# Reshaping a minibinder against a DUF4251 domain-containing protein

A loop phenylalanine, set beside a run of glycine-rich strand, marked the binding site on the target, a DUF4251 domain-containing protein from Alistipes indistinctus.

Target sequence: MIRNMILVGLLGLFFTGVTAQTADNRKAVRKAERAQRQQERQALDRLYHNEAVQALDKRFFMMQTDRMMLRGGQVALVDPTTNFVSLNGETATVQVGFNAASAGMNGLGGITVQGTASDITMRTDKKGYVFFDMNVVGIGISAAVEITLFPGNNSASVTVLPNFNMNRVTLEGKLIPYDGSAVIEGAPY

Starting 63-residue binder: DEIRLLKDDNGRYYLYYSDPENNGSIAIWFDEDIFEELKKYSDEEKKEFLFEFLKEFSLPLSQ

Backbone model:
């Protein structure tokens, strides 16, 4: 804790302007504290990035999403507890939903696909982007899942390409270690 | 294989399709009006609805 270090260097200032120098010292201390909080946030972001890389590598991750990218560049907000891609070993779940409160698109609330992940590939490019691809094979359907983890934090993008129609879905959010309690699955037991 | 029409503890309505011989399943969520109509369907009709719905599924699009 770096308390009082700035005040020590101001010994010869007892003539005039002492009040102004005191205000300048407090401003300087607040500026230093703000800069330290920024450095701490950047360190946390790097930690989250490393956790996300390890989660992908271990096939033990949750990709929670809060934005859906629409045609024409528009973005729809979605609920990350019901919009996610997860992998726990070989079992993948892909869930895309508009919350029950809206029911939205002619009564559709969402779709949940669970199946076996196969054809997993993972690579990191020169800029630090991590690309993780898999196929999710369910019952009578499959989907290609393409995840991009951004450098420096746990922000990520996912594109889902189902075999049962020609629409692809692109969502953005955060990639974290697998946590089944972080989501509400739309599949019964 | 198995197809079921279910309501969960969160008040959501599902058409759920699973295969005990595979490790896969699919569910679609919808409102109560669609759920009540689907109650009248046979299991084969429910399966047909599911896969026809998936073929026609599209996300909302704006401009």
């Amino acid at each position: 804790m770096i308390r009082n270090m700035i005040l020590v260097g101001l010994l010869g200032l007892f003539f005039t302007g002492v009040t102004a120098q005191t205000a300048d010292n407090r401003k300087a201390v607040r500026k230093a504290e703000r800069a330290q909080r920024q450095q701490e946030r950047q360190a946390l972001d790097r930690l989250y990035h490393n956790e996300a890389v390890q989660a992908l590598d271990k096939r033990f991750f949750m990709m929670q999403t809060d934005r859906m990218m629409l045609r024409g560049g528009q973005v729809a907000l979605v609920d990350p507890t019901t919009n996610f891609v997860s992998l726990n070993g070989e079992t993948a779940t892909v869930q895309v939903g508009f919350n029950a409160a809206s029911a939205g698109m002619n009564g559709l609330g969402g779709i949940t696909v669970q199946g076996t992940a196969s054809d997993i590939t993972m690579r990191t490019d020169k800029k630090g982007y991590v690309f993780f691809d898999m196929n999710v094979v369910g019952i009578g359907i499959s989907a290609a899942v393409e995840i991009t983890l951004f450098p420096g934090n746990n922000s990520a993008s996912v594109t889902v390409l189902p075999n049962f129609n020609m629409n692809r879905v692109t969502l953005e959010g955060k990639l974290i270690p697998y946590d089944g309690s972080a989501v509400i699955e739309g599949a019964p037991y | 294989d198995e197809i079921r029409l279910l309501k969960d503890d969160n008040g959501r309505y599902y058409l759920y399709y699973s295969d005990p011989e595979n490790n896969g399943s699919i569910a679609i969520w919808f409102d109560e009006d669609i759920f009540e109509e689907l109650k009248k369907y046979s299991d084969e009709e429910k399966k047909e609805f599911l896969f026809e719905f998936l073929k026609e599924f599209s996300l909302p699009l704006s401009q």

That phenylalanine was the target's F164. The binder's second helix rested against it, while its third strand paired with the target's backbone between G109 and Q114. These structures and all the binding effects below, however plausible, were computed rather than measured.

Each step was compared with the parent, the best design up to that point. Residues numbered up to 63 here belong to the binder, and all higher numbers to the target.

## 1. N22I+F30I+L54I

Under N22I+F30I+L54I, predicted affinity for the target went down. In a binder loop, I22 gained contact with I139, but strand residue I30 lost the phenylalanine's faint contacts. Helical I54 still met I111 and F164 without the backbone hydrogen bond to N165, and the binder's I28 left I111. No single change could be blamed, and the parent stayed.

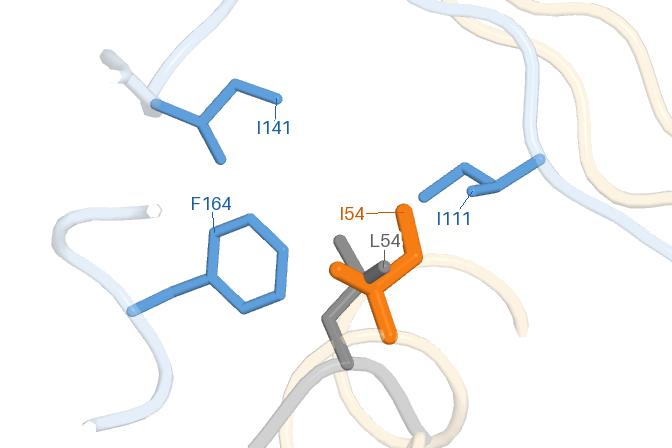
L54I beside target I111, I141 and F164, with the old side chain gray, the new one orange and target residues blue. The close-ups each come from a single predicted structure, whose polar contacts are dashed; the text counts only contacts that most of the models share.

## 2. L6S+L59Q

According to the structural model, L6S+L59Q decreased binding. L6, on the first strand, had rested on P188, and helical L59 on V169. The variant could not be placed reliably and was dropped. Trading leucines for polar residues may have weakened either hydrophobic contact.

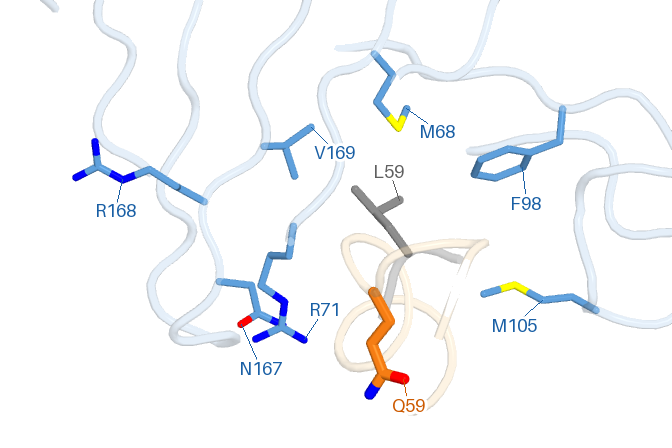
L59Q with target residues including M68, F98 and V169.

## 3. Y17I+F30N+L54M

Predicted engagement of the target by the Y17I+F30N+L54M variant waned sharply. In the parent, which was retained, second-strand Y17 lay against I139, F30 grazed G107 through G109, and L54 met I111 and F164. No trustworthy binding arrangement emerged, so the cause remained open.

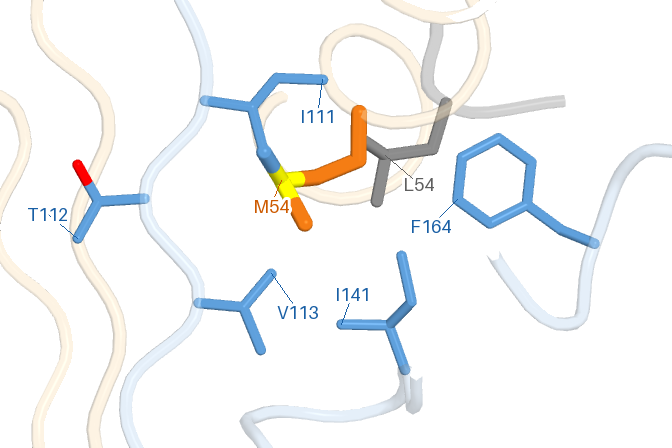
L54M near target I111, V113, I141 and F164.

## 4. Y17N+F30E

Set against Y17N+F30E, the parent was predicted to be by far the better binder, and it stayed. Again the variant's placement was uncertain. Asparagine probably made a poor partner for the hydrophobic I139, and a charge at position 30 may have disturbed the binder's own packing.

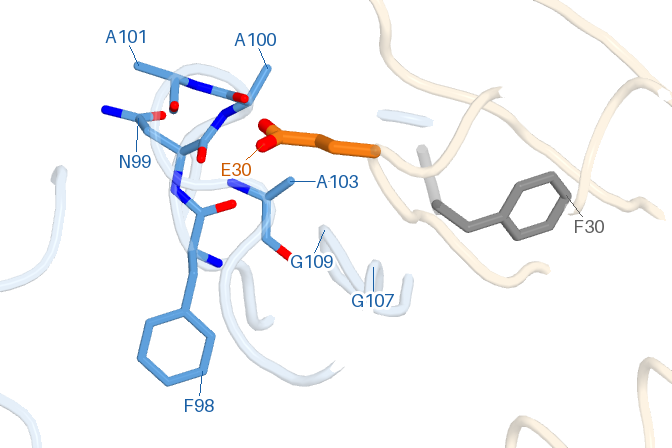
F30E, overlaid on the parent's pose, near target F98, G107 and G109.

## 5. Y16F+L59K+S62D

Modeling suggested that Y16F+L59K+S62D loosened binding relative to the parent. Second-strand Y16 had touched A187 and P188, L59 had met V169, and loop residue S62 had brushed L70 and R71. The discarded variant had no dependable placement. As in step 2, a polar residue at 59 was a suspect, though never tested alone.

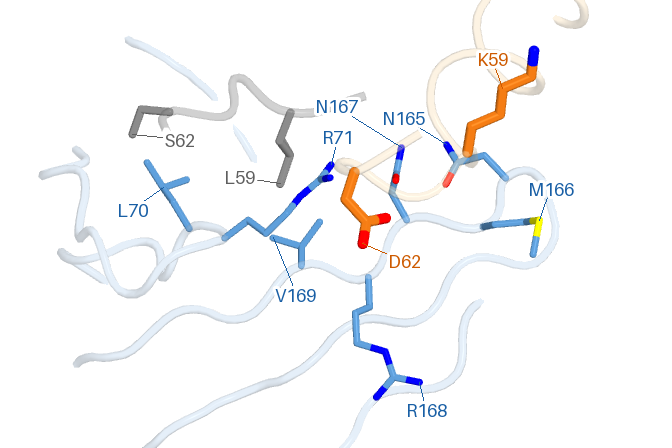
L59K+S62D, overlaid on the parent's pose, near target L70, R71 and V169.

## 6. S25A+D31S

Under S25A+D31S, computed affinity fell, and the parent was kept. Third-strand S25 had made a backbone hydrogen bond with Q114, and loop residue D31 another with G107. Such bonds need no particular side chain, and with the variant's position unresolved, the contacts did not explain the loss.

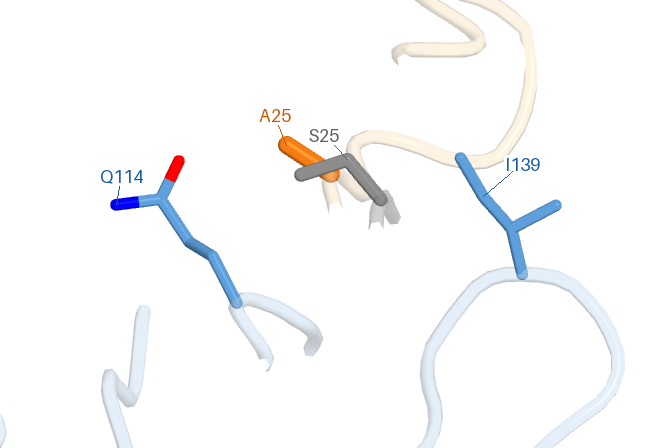
S25A beside target Q114 and I139.

## 7. Y14F+A27S

According to the structural model, Y14F+A27S increased binding. Second-strand F14 lay on G186 as tyrosine had, so that contact needed no hydroxyl. S27 preserved the backbone pairing with T112. The gains appeared along the binder's helix, where K55's backbone bonded to N165 and L59 reached F98, suggesting an indirect effect. Both changes were carried forward.

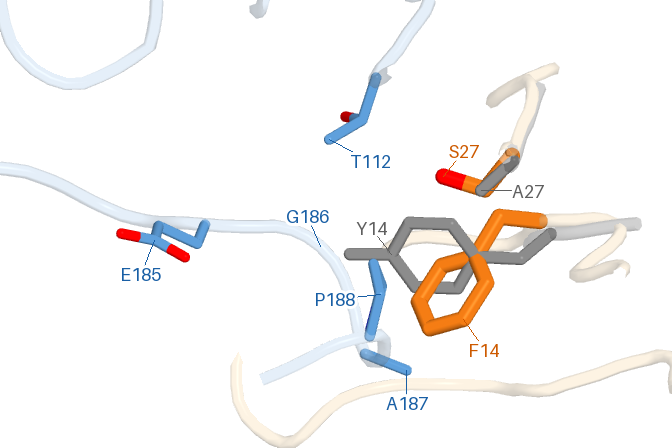
Y14F+A27S with target T112 and E185 through P188.

## 8. F14L+Y16R+L54A

Predicted engagement by the F14L+Y16R+L54A variant persisted about unchanged. L14 and R16 gave up G186 and P188 for glancing contacts nearby, and A54 only skimmed I111 and F164. The binder shifted, bringing I26 onto I111, F51 onto G140 and K55 onto F164, which perhaps compensated. The parent stayed.

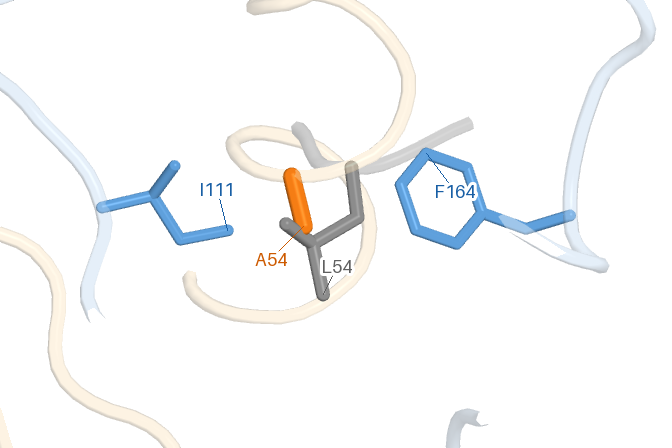
L54A beside target I111 and F164.

## 9. Y17W+G24S+S25A

Set against Y17W+G24S+S25A, the parent was predicted to be outperformed. W17 offered I139 a broader ring, S24 settled against G138 where glycine had made little contact, and A25 kept the backbone bond with Q114. The binder's N23 also gained a hydrogen bond to T91. Better coverage of this target loop plausibly helped, and all three changes entered the parent.

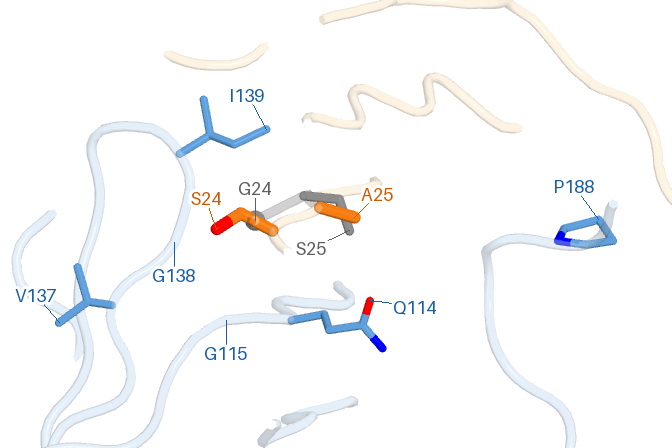
G24S+S25A near target Q114, G138 and I139.

## 10. P60D

The modeled complex suggested that P60D loosened binding. Proline, late in the second helix, had rested on M105, whereas aspartate merely grazed L108. The binder's F57 also left M105, though it gained V96 and G110. A carboxylate probably suited this hydrophobic patch poorly, and the change was dropped.

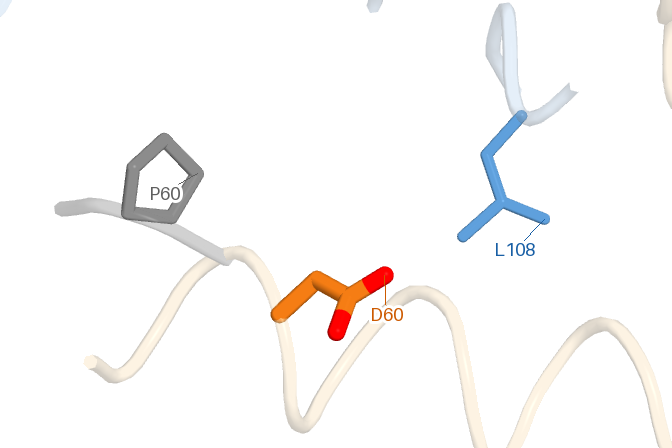
P60D near target L108, with the old binder overlaid on the new pose.

## 11. P60I+L61V

Under P60I+L61V, predicted affinity went up. I60 kept M105 and added F98, while V61 kept M68 and exchanged L70 for F98 and V169. Along the same helix, F53 reached I111 and L54 reached I141. Branched nonpolar side chains seemed to fit this greasy surface, and the pair was adopted, its separate contributions unknown.

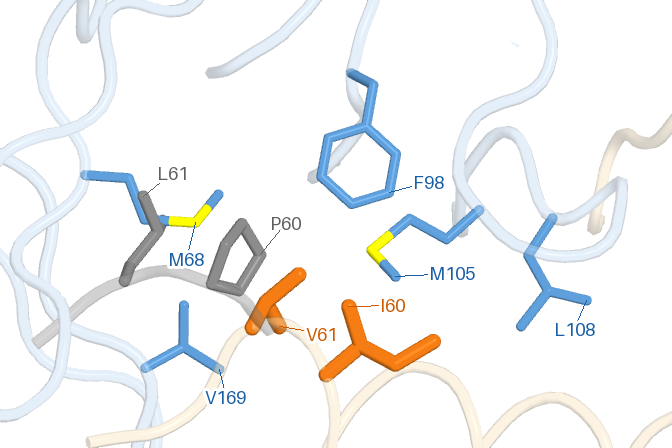
P60I+L61V near target M68, F98, M105 and V169, with the old binder overlaid on the new pose.

## 12. S62A

According to the structural model, S62A left binding essentially unaffected. In the binder's tail, alanine kept N167 but lost R168, while neighboring Q63 gained a hydrogen bond to T170. The serine hydroxyl appeared dispensable, but the parent stayed.

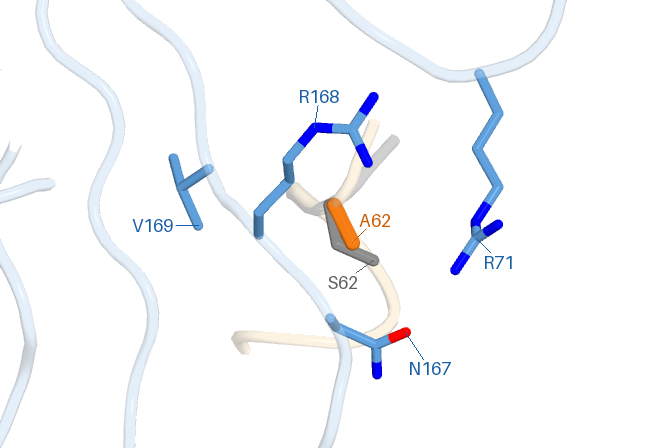
S62A with target R71, N167, R168 and V169.

## 13. Y16R

Predicted engagement by the Y16R variant intensified, and the change was kept. Arginine lay against A187 just as tyrosine had, so the local contact did not explain the gain. Elsewhere, D1 replaced D19 against I139, N23 bonded to Q114 and F51 met G140. In step 8, the accompanying changes or the different parent may have masked this benefit.

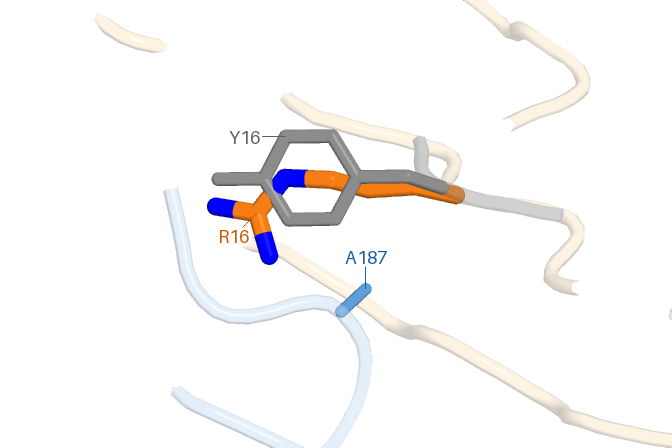
Y16R beside target A187.

## 14. F30I+Q63N

Set against F30I+Q63N, the parent was roughly matched in predicted binding, and it stayed. Terminal N63 moved from M69 to L70 while preserving hydrogen bonds with R168 and T170. I30 made no lasting contact. Backbone bonds from W29 to G109 and D31 to G107 disappeared, perhaps offset by new packing such as I60 against L108.

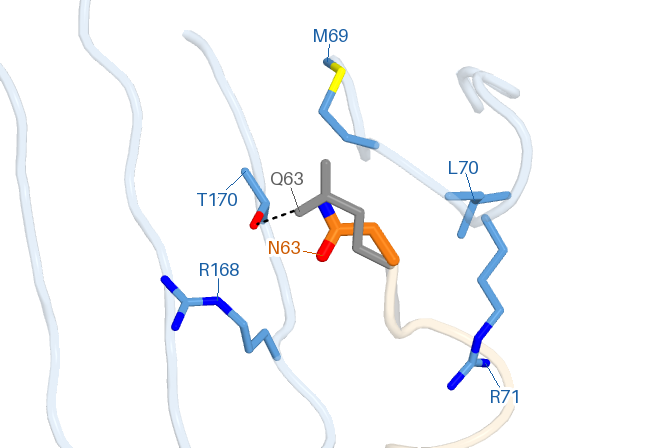
Q63N among target M69, L70, R71, R168 and T170.

## 15. S24F

The modeled complex suggested that S24F loosened binding. Phenylalanine kept G138 and added I141, yet the binder's D1 and I26 lost I139, and N23 exchanged its bond to Q114 for one to T116. The ring may have displaced its neighbors, costing more than its extra contact earned. Serine was retained.

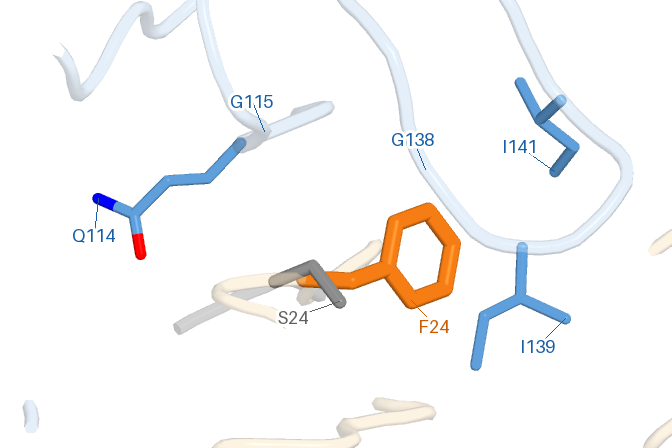
S24F near target Q114, G138, I139 and I141.

## 16. S24H+S27T+F57L

Under S24H+S27T+F57L, predicted affinity went down, leaving the parent in place. H24 added hydrogen bonds to T116 and the V137 backbone, and T27 reached A187. However, helical L57 kept only F98 and I111, surrendering V96 and L108 through G110. That lost coverage, or bulk at position 24 again, could account for the decline.

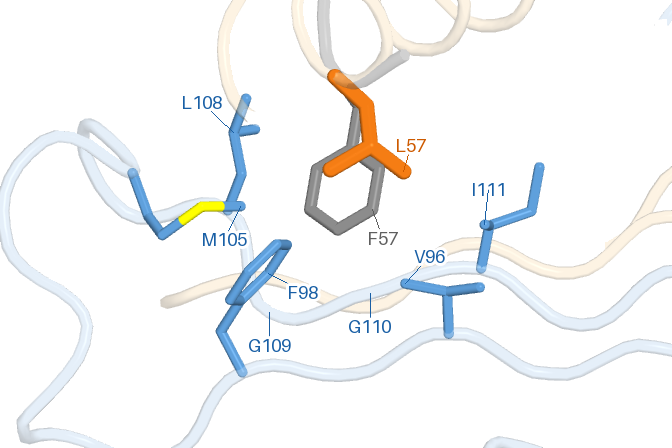
F57L among target V96, F98, M105 and L108 through I111.

## The resulting design and what the target wanted

The best design came from step 13 and carried Y14F+Y16R+Y17W+G24S+S25A+A27S+P60I+L61V. It was predicted to bind far better than the start, with a confidently modeled interface.

Final sequence: DEIRLLKDDNGRYFLRWSDPENNSAISIWFDEDIFEELKKYSDEEKKEFLFEFLKEFSLIVSQ

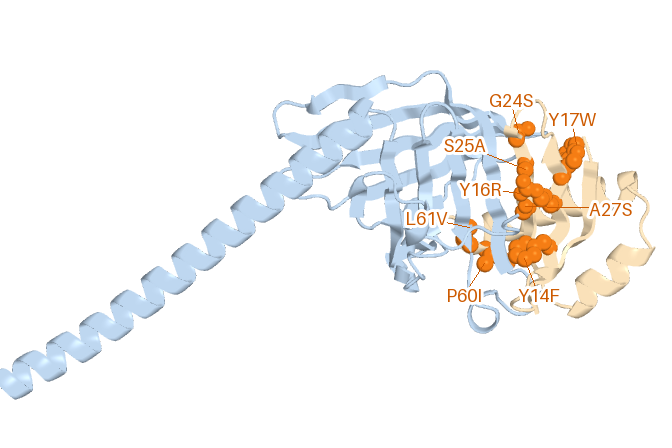
The final complex, with the target pale blue, the binder pale orange and side chains that differ from the start as orange spheres.

The predictions favored a binder strand paired through its backbone at positions 25, 27 and 29, with small side chains at 24, 25 and 27, and W29 lying over the target's glycines. They favored aromatics at 17, against I139, and at 57, across V96, F98 and I111, although neither was tested alone. F14 and R16 suited the target's G186 and A187.

On the helix, the favored design placed L54 against F164, though alanine was tolerated there in one combination. Branched hydrophobic residues suited 60 and 61, with V61 the more consistent contact, since I60 was absent from the final modeled interface. Positions 62 and 63 accepted conservative swaps.

The predictions argued most directly against aspartate at 60 and a bulky ring at 24. On weaker evidence from combined changes, they also discouraged polar or charged residues at 30 and 59, and losing the aromatic ring at 17 or 57.